# Substitutions in a minibinder against a Cytophagales acyl carrier protein

The target was an acyl carrier protein from Cytophagales.

Target sequence: MYNKVVISVLQNVLSTHQKELTSKTDFKSLGATAAELNWVLFETEQRLHIQLPEVAITQDSTIKDLLKTVVVSYPV

Starting binder: SEAEEAFIVRAHDIMFRQYRERAARIGEEQGEPPGAPLSPEDLDEILEVAKERLREELADDYDPETVERAVGIAERLFERLKASARAAQ

Co-folded model of the target and the binder:
Amino acid sequence: MYNKVVISVLQNVLSTHQKELTSKTDFKSLGATAAELNWVLFETEQRLHIQLPEVAITQDSTIKDLLKTVVVSYPV
Amino acid sequence: SEAEEAFIVRAHDIMFRQYRERAARIGEEQGEPPGAPLSPEDLDEILEVAKERLREELADDYDPETVERAVGIAERLFERLKASARAAQ
């Protein structure tokens, strides 16, 4: 269920309603600024009650990279 | 819980609306293209407005302790945004 949260956060912050979000989409191609990416990470941490590793995700990272980072950060 | 999730989502929607609106205005005033980095000082200004909006918009639906929890979330978020801004050149 964590992937639905991550996608919801991405849609809210990046204001995208299209179904073009895929695991291979990088954040730069989504138009994410550094601040928006940090917002995505923070909101994800808040909604999932996790802490993501520092500087693990950059604008060249993909949604798949974020999902993998979330999985390894999930406590149970 | 569904109630906790709805609260977090709404708080972030309020904060992000203020961020986006004011970031665009600041960028225009400085002659910057959309998406230009904001200074820590700009982020502090946006944070203060966001805190006011959180208190105004959430007060009808949440008790004061819960509303101040949303304000705390905004403070922690903007500390992260400022740290990122300082690390950038």

All structures and binding effects described here were computed, and none was measured.

## 1. G27N

The first candidate, G27N, left predicted affinity about where it was. Neither glycine nor asparagine made a lasting target contact from this site in the binder's first helix, which probably explains the indifference. The starting design remained the parent.

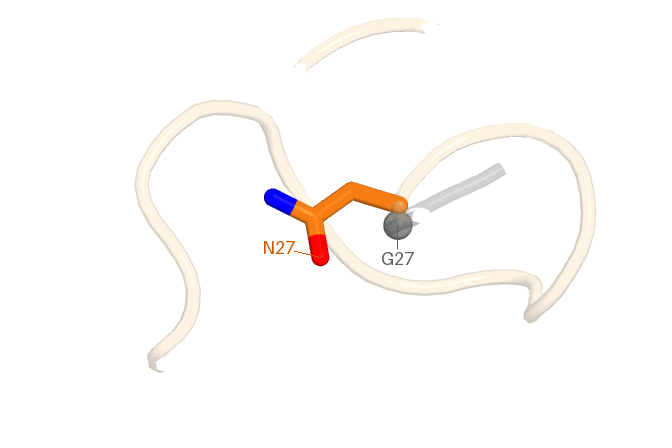
G27N, with no target residue near enough to draw; close-ups show the old side chain in gray, the new one in orange and target residues in blue. The close-ups each come from a single predicted structure, whose polar contacts are dashed; the discussion ignores those that don't recur across predictions.

## 2. I73F/L77Y/F78Y

With I73F/L77Y/F78Y, predicted affinity fell sharply. In the parent's third helix, Ile73 lay against the target's Phe42, Phe78 against its Trp39, and Leu77 against both. The candidate could not be placed reliably on the target, so its contacts were unknown. Added bulk and hydroxyl groups may have disrupted a close hydrophobic fit, but no single substitution could be blamed.

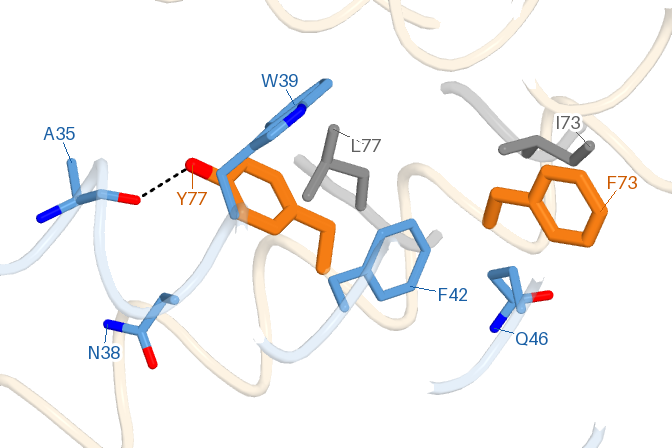
L77Y and I73F, with target residues Ala35, Asn38, Trp39, Phe42 and Gln46.

## 3. H12Q

H12Q was less likely to bind, by the model. His12, in the binder's first helix, had hydrogen-bonded to the target's Trp39 and rested against Phe42 and Glu43. Glutamine kept only the Glu43 contact. A flexible amide seemed a poor replacement for a ring beside the target's aromatic side chains.

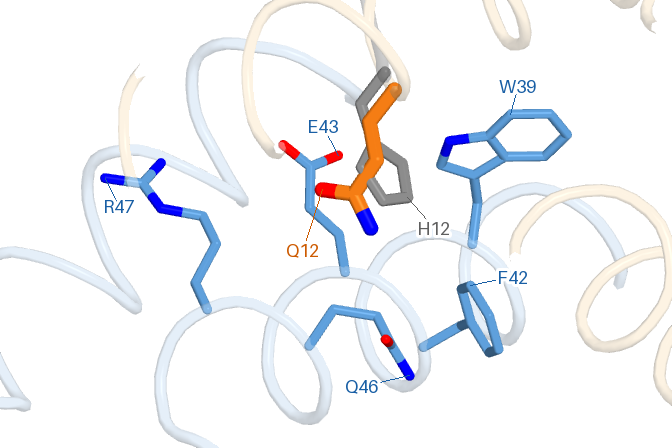
H12Q, with target residues Trp39, Phe42, Glu43, Gln46 and Arg47.

## 4. F16M/R20V/L77F

The predicted effect of F16M/R20V/L77F was strongly negative. The binder's Phe16 had covered the target's Val13 and Trp39, while Arg20 had hydrogen-bonded to the Val13 backbone and formed a salt bridge with Glu36. Valine could offer neither polar interaction, and phenylalanine may have been too bulky in place of Leu77. These remained guesses, since the modelled binding arrangement was unreliable.

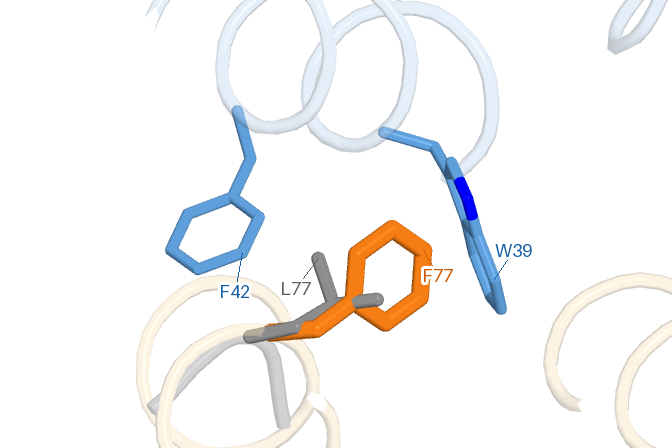
L77F, with the candidate laid onto the parent's pose beside target residues Trp39 and Phe42.

## 5. D13Q/F78V

Predicted affinity was much lower for D13Q/F78V. Binder position 13 only grazed the target's Asn12, whether aspartate or glutamine. Val78, however, lost the contact Phe78 had made with the target's Trp39, and the binder's His12 lost its hydrogen bond to that tryptophan. Shrinking position 78 looked the likelier cause, although it was not tested alone.

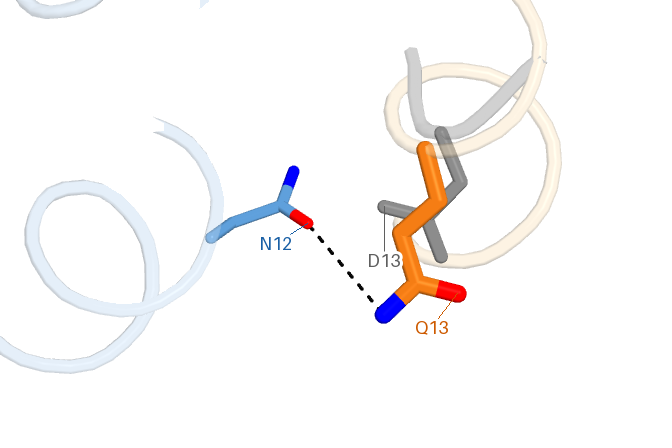
D13Q, with the target's Asn12.

## 6. E5A/V9I/Y19R

E5A/V9I/Y19R made the binder far less likely to bind, by the model. All three sites lay in the first helix, where Glu5 had formed a salt bridge with the target's Arg47, Val9 had leaned on that arginine, and Tyr19 had touched Trp39. No trustworthy complex emerged. Losing the acid or replacing an aromatic ring with a charged chain could each have contributed.

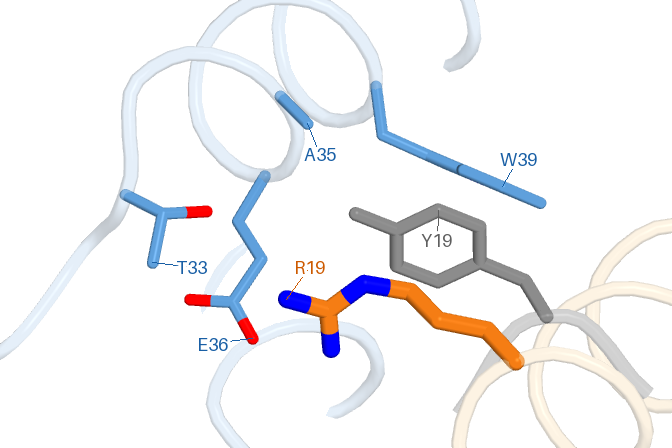
Y19R, with the candidate laid onto the parent's pose beside target residues Thr33, Ala35, Glu36 and Trp39.

## 7. H12F

Predicted affinity rose with H12F. Phenylalanine gave up histidine's hydrogen bond but sat against the target's Trp39, Phe42, Glu43 and Gln46, while the binder's Ile8 lost its own contact with Gln46. Together with H12Q, this suggested that a ring covering the surface mattered more here than hydrogen-bonding ability. This candidate became the parent.

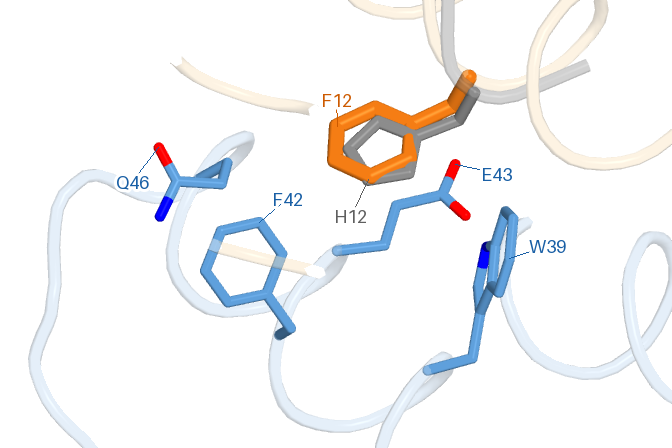
H12F, with target residues Trp39, Phe42, Glu43 and Gln46.

## 8. E5D/Q18N/G27N

For E5D/Q18N/G27N, the predicted effect was positive. The shorter Asp5 preserved the salt bridge to the target's Arg47, and binder positions 18 and 27 had no persistent target contact before or after. The contacts therefore did not explain the gain, and G27N alone had been neutral earlier. All three substitutions passed into the new parent.

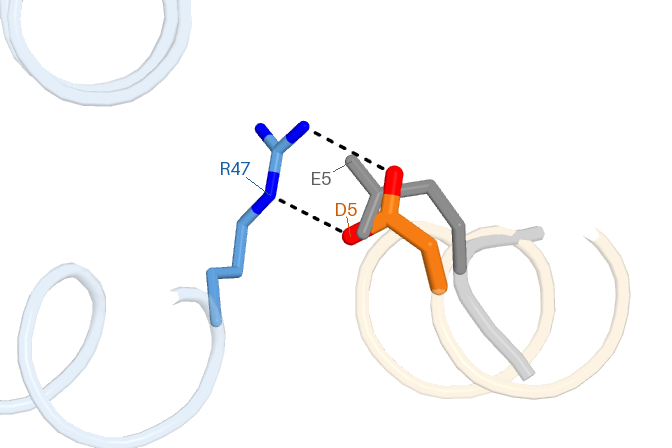
E5D, with the target's Arg47.

## 9. V9A/F12Q/M15I

Predicted affinity dropped steeply with V9A/F12Q/M15I. The binder's Val9 had touched the target's Arg47, Met15 had touched Trp39, and Phe12 had spanned the surface from Trp39 to Gln46. The candidate's position on the target was too uncertain to read. Glutamine at position 12 had already been unfavorable alone, making it a plausible contributor.

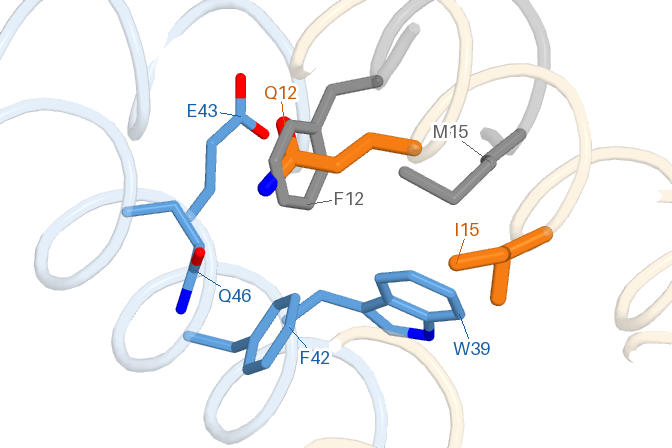
F12Q and M15I, with target residues Trp39, Phe42, Glu43 and Gln46.

## 10. F12M/L81N

The candidate carrying F12M/L81N had lower predicted affinity. Met12 still met the target's Trp39, Phe42 and Glu43, but not Gln46. In the third helix, Leu81 had nestled against the target's Ala35 and Trp39, whereas polar Asn81 only brushed these and Asn38. The binder's Asp13 also came close to the like-charged Glu43 of the target. Thinner hydrophobic coverage and repulsion may both have mattered.

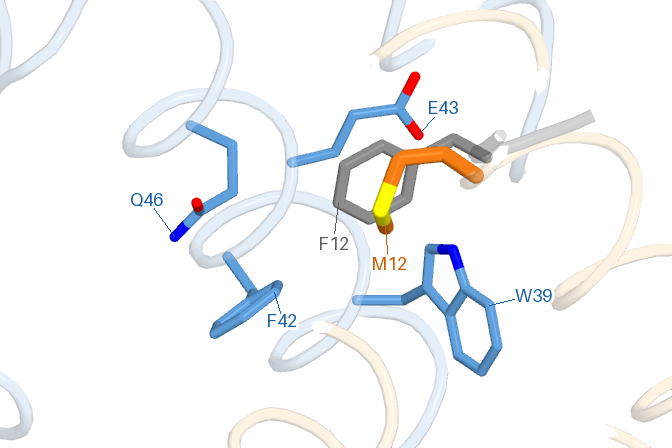
F12M, with target residues Trp39, Phe42, Glu43 and Gln46.

## 11. D5E/M15A/L77M

D5E/M15A/L77M had a large negative predicted effect. Yet the binder's Glu5 kept the salt bridge to the target's Arg47, Ala15 still touched Trp39, and Met77 added Asn38 to leucine's contacts with Trp39 and Phe42. Those pairings did not account for the drop. Alanine may have buried less of the tryptophan, or methionine may have fitted less snugly.

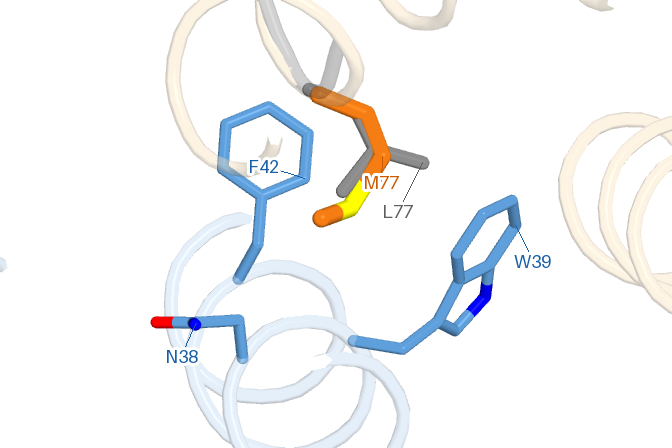
L77M, with target residues Asn38, Trp39 and Phe42.

## 12. F16L/R20F/R76K

With F16L/R20F/R76K, predicted affinity was essentially unchanged. The binder's Leu16 retained contact with the target's Val13 and Trp39 and added Asn12. Arg20, which in this parent simply rested on the target's Thr16, gave way to a phenylalanine that skimmed Asn12, Val13 and Glu36. Lys76 lay against the target's Phe42 as arginine had. These sites appeared tolerant, though opposing effects could have cancelled. The parent was kept.

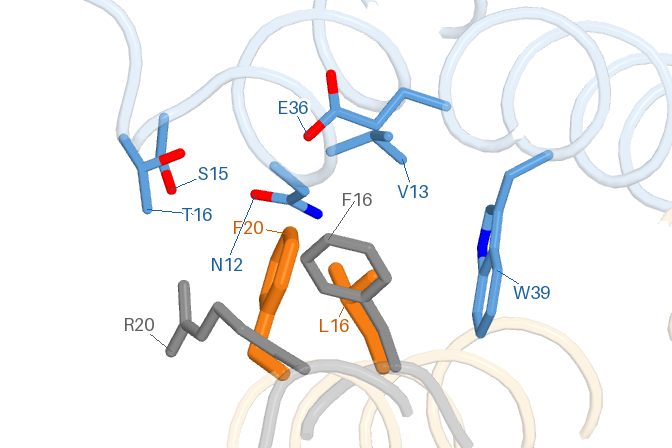
F16L and R20F, with target residues Asn12, Val13, Ser15, Thr16, Glu36 and Trp39.

## 13. D13T

D13T was about as likely to bind as the parent, by the model, and was not adopted. The binder's Asp13 had made only a glancing contact with the target's Asn12, so little seemed to be lost when threonine made no steady one.

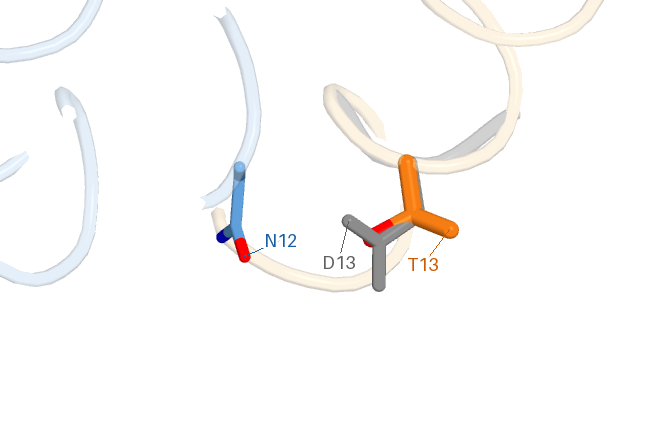
D13T, with the target's Asn12.

## 14. L77Y

On its own, L77Y lowered predicted affinity greatly. Tyrosine touched the target's Trp39 and Phe42, as leucine had, and also Asn38, but the binder's Phe78 and Leu81 both lost contact with Trp39. The larger ring probably held its neighbors away from the tryptophan. This also fitted the earlier losses in candidates with tyrosine or phenylalanine here.

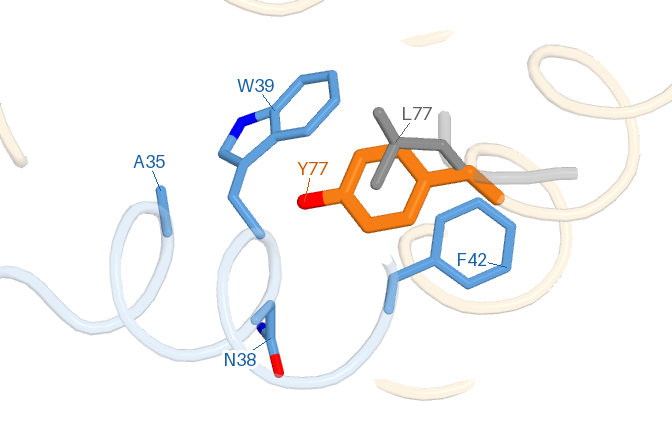
L77Y, with target residues Ala35, Asn38, Trp39 and Phe42.

## 15. Y19W/R80Q

Predicted affinity fell with Y19W/R80Q. The binder's Trp19 kept tyrosine's contact with the target's Trp39 and added Ala35. Neutral Gln80 stayed against Phe42 but lost arginine's salt bridge to Glu45, and the binder's Arg20 left the target's Thr16. The missing charge pair was a reasonable explanation, though the bulkier tryptophan could not be excluded.

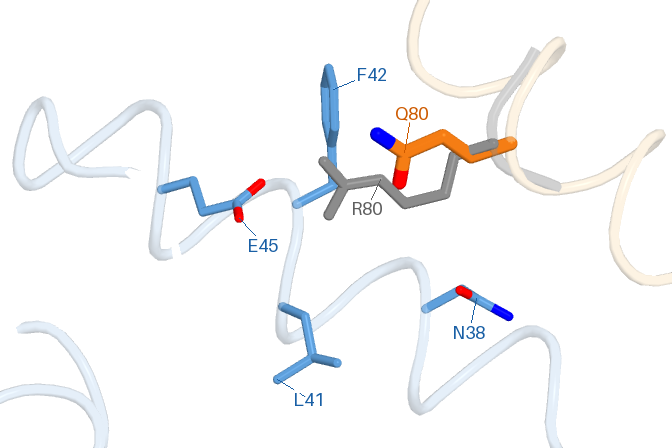
R80Q, with target residues Asn38, Leu41, Phe42 and Glu45.

## 16. F12I/D13Q

By the model, F12I/D13Q was much less likely to bind. The binder's Ile12 kept the target's Glu43 and Gln46 but lost Trp39 and Phe42, and Gln13 had no steady partner. Elsewhere, the binder's Arg20, Arg80 and Leu81 parted from the target's Thr16, Phe42 and Ala35, respectively. Hydrophobicity alone seemed insufficient at position 12, where branched isoleucine lacked the ring's reach, although Gln13 may have shared the blame.

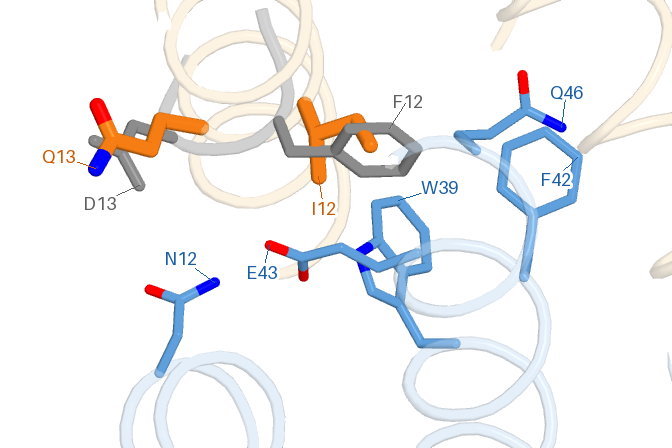
F12I and D13Q, with target residues Asn12, Trp39, Phe42, Glu43 and Gln46.

## 17. D13S

The predicted effect of D13S was neutral, and the parent stayed. Like threonine, serine gave up the faint contact with the target's Asn12. Binder position 13 apparently did not need its charge, at least when the replacement was small and polar.

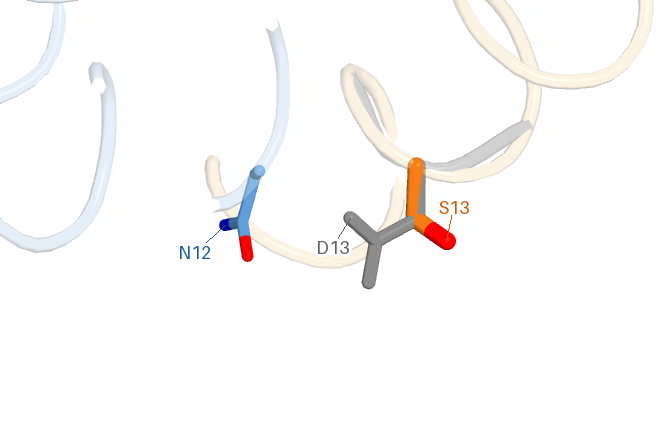
D13S, with the target's Asn12.

## 18. F16W/R76M

Predicted affinity was higher with F16W/R76M. The binder's Trp16 preserved the contacts with the target's Val13 and Trp39 and added a hydrogen bond to the Asn12 backbone, something phenylalanine's side chain could not do. Met76 replaced arginine against the target's Phe42, offering a nonpolar neighbor to that ring. Either could have helped, and both were carried forward.

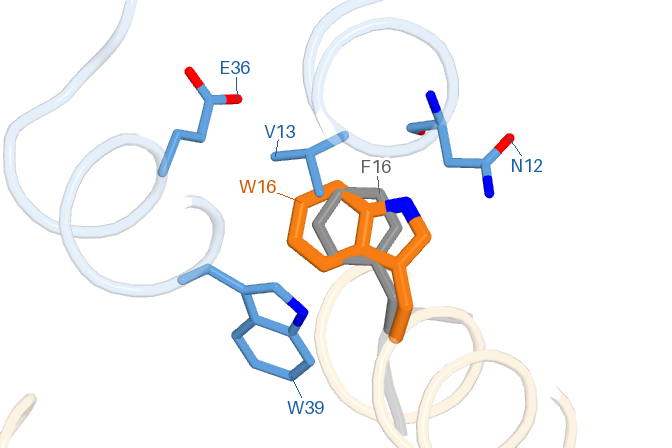
F16W, with target residues Asn12, Val13, Glu36 and Trp39.

## The final design

Candidate 18 was the best overall, carrying E5D/H12F/F16W/Q18N/G27N/R76M relative to the start. Its predicted affinity was far higher than the starting design's, and its interface was modelled with confidence.

Final binder: SEAEDAFIVRAFDIMWRNYRERAARINEEQGEPPGAPLSPEDLDEILEVAKERLREELADDYDPETVERAVGIAEMLFERLKASARAAQ

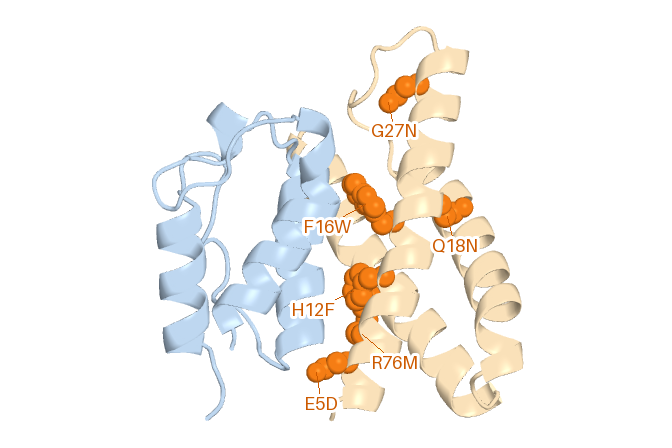
The whole final complex, with the target in pale blue, the binder in pale orange and side chains that differ from the start as orange spheres.

## What the predictions favored against this target

The predictions favored a binder whose first and third helices enclosed the target's Trp39 and Phe42 with hydrophobic side chains. In the final model, the binder's Met15, Trp16, Tyr19, Leu77, Phe78 and Leu81 surrounded Trp39, while Phe12, Ile73, Met76, Leu77 and Arg80 covered Phe42.

The clearest preferences, backed by single substitutions, were phenylalanine over histidine or glutamine at binder position 12, and leucine over tyrosine at 77. Combined substitutions pointed less firmly to large hydrophobic residues at 15, 78 and 81, a tryptophan able to reach the target's backbone at 16, and methionine at 76.

Around this core, the binder's Arg80 paired with the target's Glu45, Ser84 hydrogen-bonded to Asn38, and Ile8 and Val9 lay against Arg47. The earlier salt bridges from binder positions 5 and 20 were absent from the final model, so they appeared dispensable. Position 13 accepted serine or threonine, and position 27 accepted glycine or asparagine.

The changes to avoid, by these predictions, were an aromatic ring at 77, loss of the ring at 12, smaller or more polar residues around the target's Trp39, and possibly removal of the positive charge at 80.